# Designing a minibinder for a Tupanvirus protein-tyrosine-phosphatase

The target is a protein-tyrosine-phosphatase from Tupanvirus, possibly a single domain of it.

Target sequence: MDLITKIKPGLFLGSAKHITNSSELDKLNINVIINCCDEIEHELSMKYVIEHFPINDDGLDNSFVKYMDQAVDKINYYLSQNLNVFVHCVQGISRSAAIIIYYLMRYEKVSFNKAYYRLVISRPCILPNITFVKELKKKDIYANSDSDEFFKNKFSDLQI

Starting binder sequence: MSPLEDVLERILRARQQEVRDARRAAARGGEEGRRELRRAKRRLKNQLQIYAYVFGDFDPDDIDFEAYFDQ

Modelled complex:
């Protein structure tokens, strides 16, 4: 089941399927598309402002680092203009999820842990590539938020 | 158990089930079955690495992933 996830008022996360069948975007009054994948390029549109940040999902190049700041700054800019923003990659699982997590960290000033928790509750399918997660952890200036105690005991042996 | 903890547990169990299912498919033979098993293992590995970062400063490279593949 590939649904559009509402992150907060005006900000949505989904897949490329929602672009090819845009009826749900119309129902949500989407104004801006943030395309986070390098496999898909959208034609010019009279209906949407399209921002393209072509990120490679295998994590072997610097495309995530190259575009991550620009992408979240544009998301914040359009939200500040009271526009509805749809963020996607191919499946809405890795690249765009990582961008949404970074947006939450930078503009809602939460730790990586809190941003991940908020997103995974609403979109359980997310699985950002570990190389993106490593880059996000480098920018986790709010990391003093409490760790979730549930998994500390469950994963205490991971460093054996 | 909080709703967040329950979601995280269910996700991990789902990744483990994907490996078990893919292992059965790979046992029947064929390139598609083997490819599916490699994909399922990579997804479980990635999930565990994220959890290592979420729940502590564990080095994800120290995780014994084989211990989790058969659960």
């Amino acid at each position: 089941m590939d649904l559009i996830t509402k992150i907060k008022p005006g900000l949505f996360l989904g897949s490329a399927k929602h672009i090819t069948n845009s009826s749900e975007l119309d129902k949500l009054n989407i104004n801006v598309i943030i395309n986070c994948c390098d496999e898909i390029e959208h034609e010019l549109s009279m209906k949407y402002v399209i921002e393209h940040f072509p990120i490679n999902d295998d994590g072997l190049d610097n495309s995530f680092v190259k575009y991550m700041d620009q992408a979240v700054d544009k998301i914040n800019y359009y939200l500040s203009q009271n526009l509805n923003v749809f963020v996607h990659c191919v499946q809405g699982i890795s690249r765009s999820a990582a961008i949404i997590i970074y947006y939450l960290m930078r503009y809602e000033k939460v730790s990586f842990n809190k941003a991940y928790y908020r997103l995974v509750i609403s979109r359980p399918c997310i699985l950002p590539n570990i190389t993106f997660v490593k880059e996000l952890k480098k920018k986790d200036i709010y990391a003093n938020s409490d760790s979730d105690e549930f998994f500390k005991n469950k994963f205490s042996d991971l460093q054996i | 158990m909080s709703p967040l903890e329950d979601v995280l547990e269910r996700i991990l169990r789902a990744r483990q089930q994907e490996v078990r299912d893919a292992r059965r498919a790979a046992a029947r033979g064929g390139e598609e079955g083997r490819r599916e098993l490699r994909r399922a293992k990579r997804r479980l590995k990635n999930q565990l690495q994220i959890y290592a970062y979420v729940f502590g400063d564990f080095d994800p490279d120290d995780i014994d992933f084989e211990a989790y593949f058969d659960q």

All structures and outcomes here are computed predictions, and none has been tested in the laboratory.

## The helices and the target's L127

Problem: Each candidate is compared with the template, the best design so far, which is initially the starting binder. What follows from editing R to F at position 15, in the binder's first helix?

Solution: The candidate ranks far lower. R15 only grazes the target's loop at C125, I126 and L127, yet with F15 the binder cannot be placed with confidence. A rigid ring may fit poorly where a flexible, charged side chain lies, though such light contacts do not explain the size of the drop.

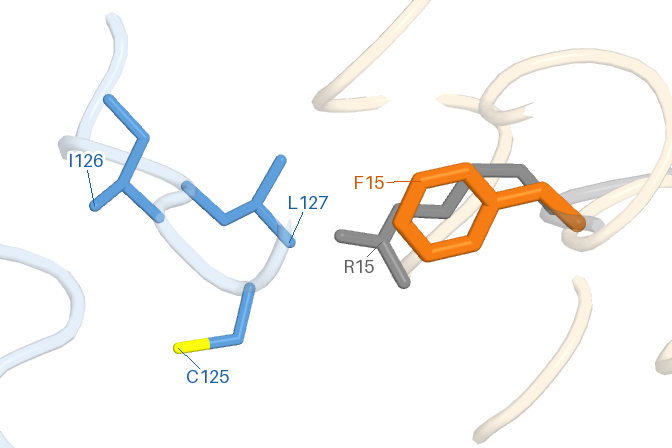
R to F at position 15 beside target C125, I126 and L127, with the old side chain gray, the new one orange and target residues blue. These views use one predicted model apiece and draw its polar contacts as dashes; the text goes by what most predictions agree on, which may be fewer bonds.

Problem: How does the binder fare with L to V at position 8, L to A at position 48 and Y to G at position 68, one edit in each helix?

Solution: It comes out behind in the prediction. V8 keeps the target's F151 but loses Y117, A48 only brushes target F155, and G68 gives up target L158. Binder A52 picks up F155, and binder D62 and D64 form backbone hydrogen bonds with the target's tail, but contacts with target I121 and L127 are lost. Trimming so much hydrophobic surface probably costs more than these gains repay, though no single edit can be blamed.

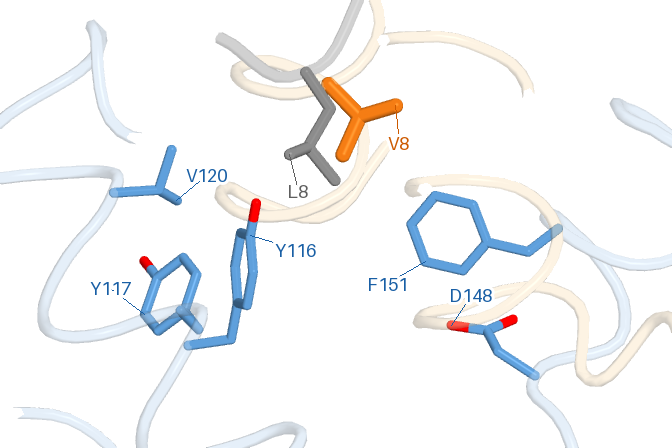
L to V at position 8, with target Y116, Y117, V120 and F151.

Problem: What do R to M at position 43 and L to Y at position 48 do in the second helix?

Solution: Together they rank lower. M43 rests against the target's L127 and Y48 against its F155, just as the old residues do, while binder Q49 loses target I130. The lost charge or the bulkier ring could be responsible, but the contacts do not separate them.

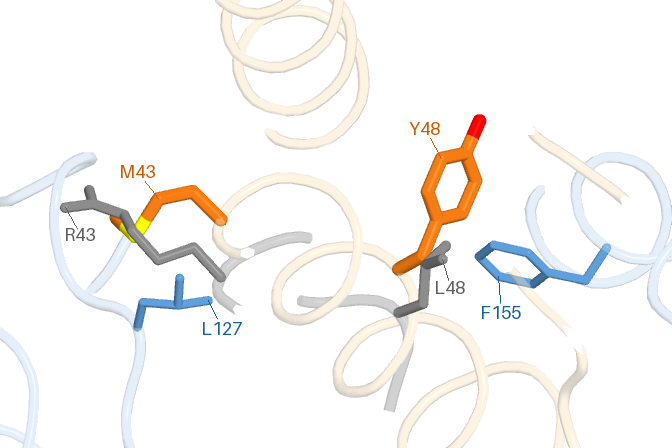
R to M at position 43 and L to Y at position 48, with target L127 and F155.

Problem: Binder Q47 sits in the same helix. What happens with Q to M at position 47?

Solution: The candidate falls far behind. Q47 hydrogen-bonds to the target's Y116 and leans on L127, whereas the M47 binder has no reliable placement. Methionine is similar in length but lacks the amide, which suggests that a polar tip matters here in this template.

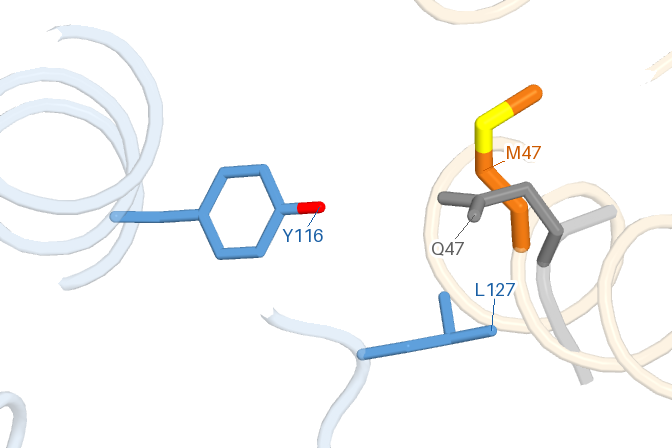
Q to M at position 47, near target Y116 and L127.

## Around the target's Y116 and Y117

Problem: Does L to I at position 4, near the start of the first helix, make a difference?

Solution: The ranking is essentially unchanged, so L4 stays. Both side chains lie against the target's Y117 and I121, and this patch seems to accept either hydrophobic shape.

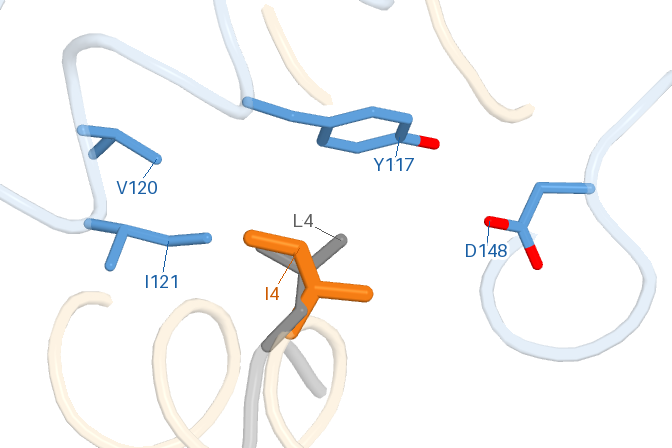
L to I at position 4, with target Y117, V120 and I121.

Problem: What comes of V to L at position 54, at the end of the second helix?

Solution: This candidate ranks higher and becomes the template. V54 touches the target's Y116 and Y117 and makes a backbone hydrogen bond to N113. L54 keeps all of that and also nestles against target F112 and N113, although binder M1 loses target F150. The longer side chain probably fills this aromatic-lined site more fully.

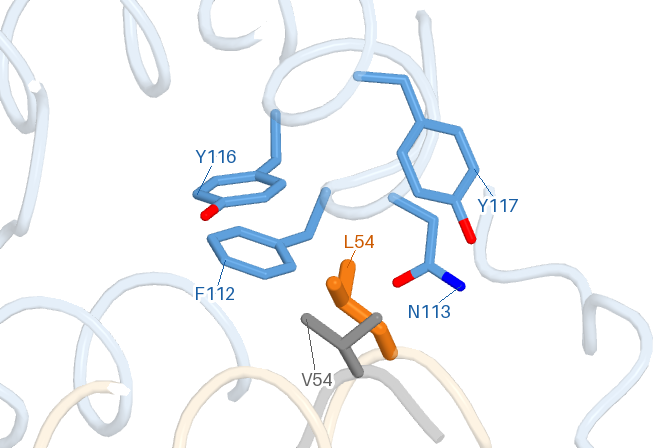
V to L at position 54, among target F112, N113, Y116 and Y117.

Problem: At the same site, what is the effect of L to N at position 54?

Solution: The candidate ranks far lower, and L54 is kept. Leucine's contacts with target F112, N113, Y116 and Y117 give way to an uncertain binding mode. Asparagine is close to leucine in size but polar, so the site appears to need hydrophobic character as well as volume.

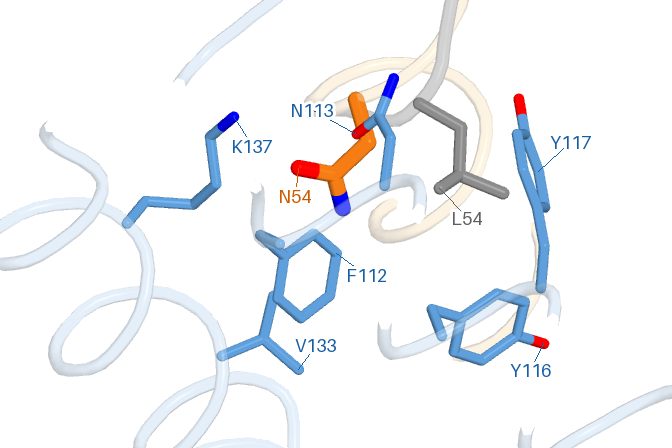
L to N at position 54, with target F112, N113, Y116 and Y117.

## The edges of the interface

Problem: How does E to D at position 9, a shorter acid in the first helix, compare?

Solution: It comes out level, and the template stands. Neither this template's E9 nor the new D9 holds a lasting contact with the target. A salt bridge appears between binder E5 and target K154, without moving the ranking.

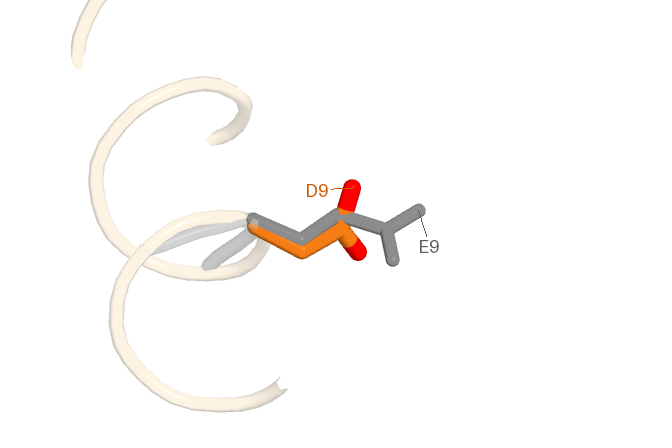
E to D at position 9, with no target residue near enough to draw.

Problem: What about L to I at position 48, in the second helix?

Solution: The two rank about equally, so L48 remains. It now only skims the target's F155, and I48 skims I160 instead. Exchanging one marginal hydrophobic contact for another seems to matter little.

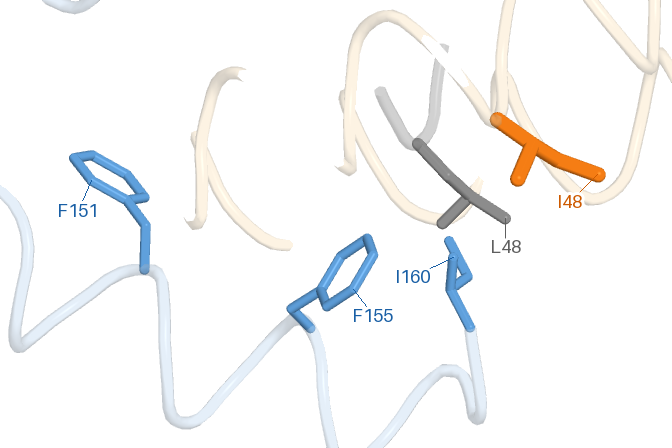
L to I at position 48, near target F151, F155 and I160.

Problem: What results from E to Q at position 5 and E to Q at position 18, which remove two negative charges from the first helix?

Solution: The pair comes out ahead in the prediction, and both edits enter the template. Neither position touches the target consistently before or after, but the binder settles differently. Its P3 reaches target Y117, and its L4 trades target I121 for N113 and Y116. Hydrogen bonds from binder N46 to the target's P128 backbone and from binder Q47 to Y116 disappear, so neither is indispensable in the new arrangement.

Reduced repulsion may help, since E5 lies near the target's D148 in the starting design. The direct contacts, however, cannot credit either edit.

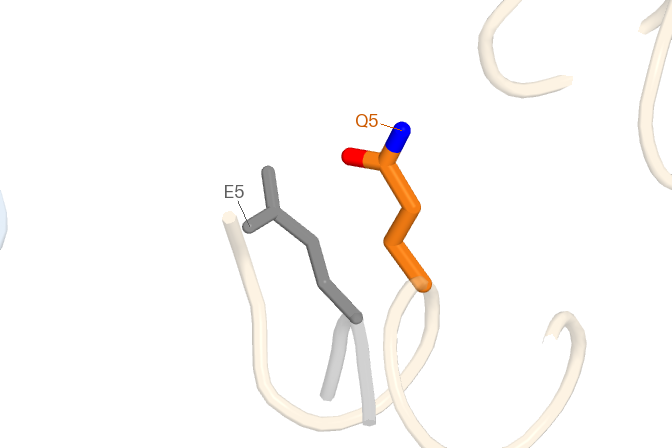
E to Q at position 5, with no target residue close enough to show.

## The target's surface from Y116 to K137

Problem: Where does N to K at position 46, in the second helix, leave the design?

Solution: It ranks higher, and K46 is carried forward. Both residues lie against the target's L127, while the binder moves again and its L8 loses target Y116. N46 has already lost its hydrogen bond to P128, so replacing it may cost little, and lysine's long carbon chain could suit a neighbouring leucine. The contacts alone do not account for the gain.

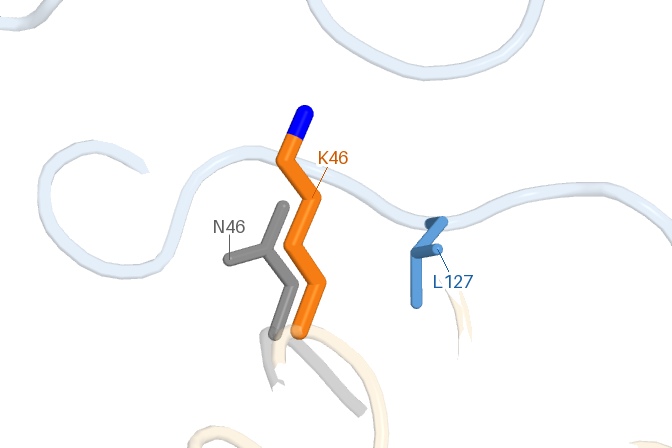
N to K at position 46, next to target L127.

Problem: How do L to M at position 8, I to D at position 50 and L to N at position 54 perform together?

Solution: They land far behind the template, with no dependable model of the complex. In the template, L8 lightly touches target Y116 and V120, I50 sits among Y116, L127, P128 and V133, and L54 meets F112 and K137. Burying an aspartate in such nonpolar surroundings is likely to be costly. N54 alone causes a large drop in an earlier template, though, so the effects of D50 and M8 remain unknown.

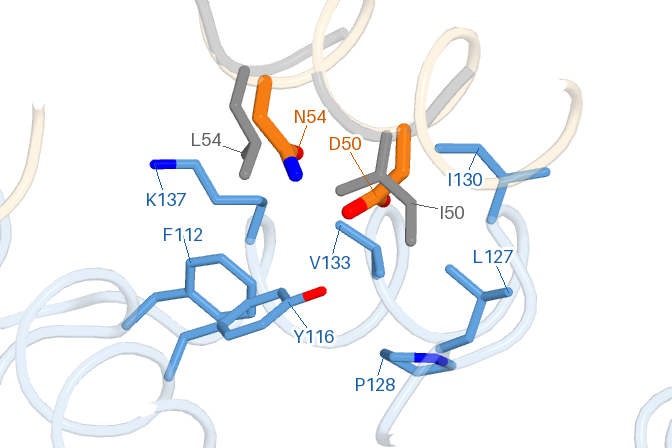
I to D at position 50 and L to N at position 54, with target F112, Y116, L127, P128, V133 and K137.

Problem: What is the outcome of L to N at position 8, R to Y at position 15 and R to W at position 43?

Solution: The candidate ranks far lower, and its position on the target is uncertain. The template's L8 brushes target Y116 and V120, R15 grazes the P124 to L127 loop, and R43 leans on L127. The result echoes the earlier ring at position 15, but polar N8 or bulky W43 could also contribute.

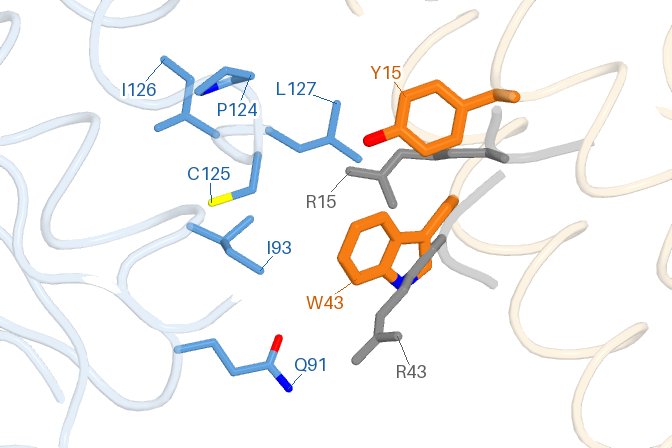
R to Y at position 15 and R to W at position 43, by target P124, C125, I126 and L127.

Problem: Y to F at position 53 removes a hydroxyl from the second helix. Does that matter?

Solution: The candidate ranks alongside the template, which keeps Y53. Although the binder shifts, either ring lies against the target's I130, V133, K134 and K137. The ring, rather than its hydroxyl, seems to do the work.

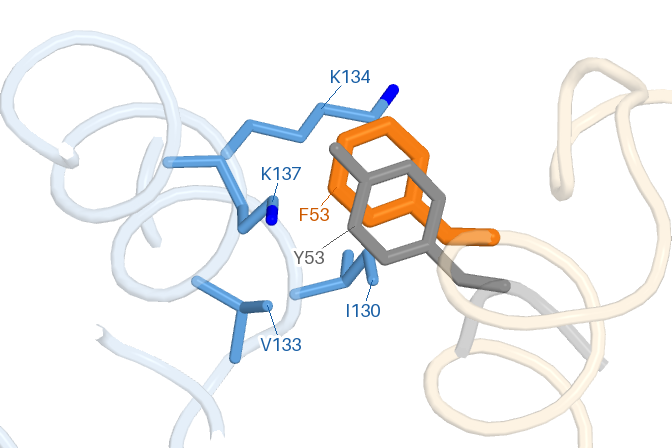
Y to F at position 53, with target I130, V133, K134 and K137.

## The first helix and its neighbours

Problem: What does V to A at position 7 change?

Solution: The ranking hardly moves, and V7 stays. The smaller alanine still reaches the target's Y117, and binder L54 regains target Y116. Valine's extra bulk appears dispensable here.

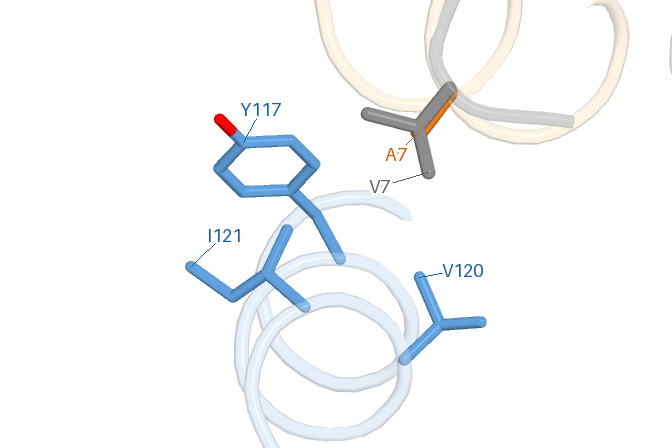
V to A at position 7, near target Y117, V120 and I121.

Problem: How does the first helix respond to L to Y at position 4, V to A at position 7 and I to F at position 11?

Solution: The candidate comes out far behind, with no trustworthy docking. In the template, L4 fits against target N113, Y116 and Y117, V7 touches Y117, and I11 just reaches V120 and P124. Because A7 is neutral alone, suspicion falls on the new rings, either or both of which may crowd this face.

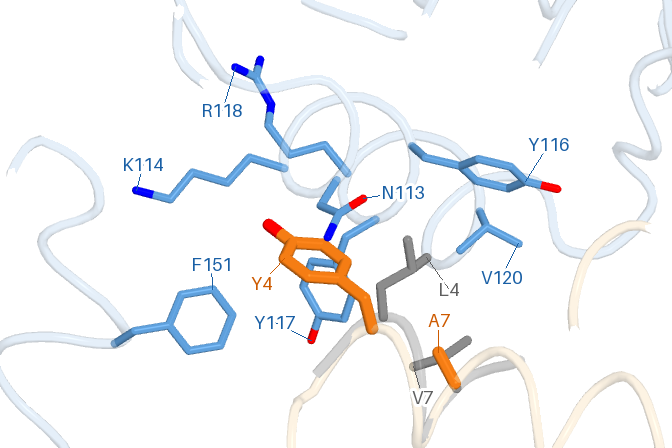
L to Y at position 4 and V to A at position 7, with target N113, Y116, Y117 and V120.

Problem: What happens with I to V at position 11, R to N at position 43 and F to E at position 58, in the loop after the second helix?

Solution: The candidate ranks higher, and all three edits are kept. Where I11 grazes target V120 and P124, V11 rests on L158 in the target's tail. N43 retains target L127, and position 58 has no persistent contact before or after. Binder A14 and R15 gain target I160 and binder L8 regains Y116, while binder I50 loses target V133. Closer engagement of the tail may explain the gain, but no edit is isolated.

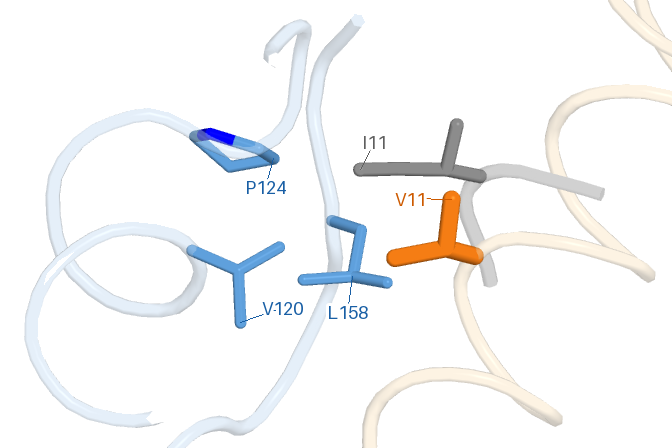
I to V at position 11, with target V120, P124 and L158.

## The whole interface

This last candidate is the best overall. It ranks far higher than the starting design, and its interface is predicted with confidence.

Final binder sequence: MSPLQDVLERVLRARQQQVRDARRAAARGGEEGRRELRRAKRNLKKQLQIYAYLFGDEDPDDIDFEAYFDQ

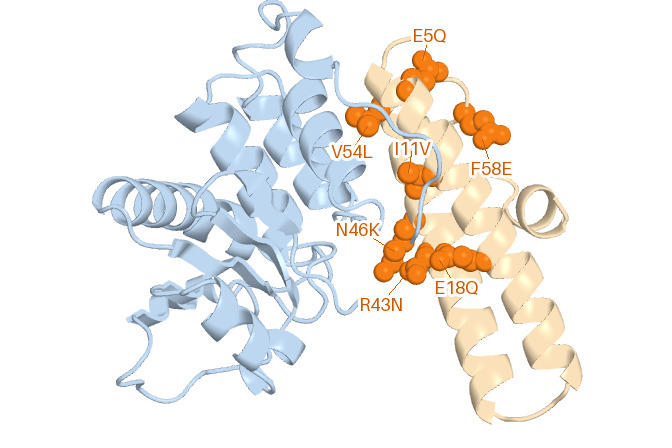
The final complex, with the target pale blue, the binder pale orange and side chains that differ from the start as orange spheres.

The predictions favor a largely hydrophobic interface carried by two binder helices. In the first, P3, L4, V7 and L8 cover the target's Y116 and Y117 region, with leucine or isoleucine suiting position 4 and valine or alanine position 7. R10, V11, A14, R15 and Q18 hold the target's tail at F155, L158 and I160. R15 also hydrogen-bonds to the backbone of target C125 and I126, and Q18 to that of I160.

In the second helix, the predictions favor leucine at position 54, against target F112, Y116 and K137, and an aromatic ring at 53, against I130, V133 and K134. Binder I50 supplies nonpolar contact with target P128 and I130. Around the target's L127, the binder's polar N43, K46 and Q47 are accepted, with lysine preferred to asparagine at 46.

The predictions disfavor asparagine at 54, methionine at 47 and an aromatic ring at 15. Rings at 4 and 11, an acid at 50 and trimming several hydrophobic contacts at once also warrant caution, although that evidence comes only from combined edits.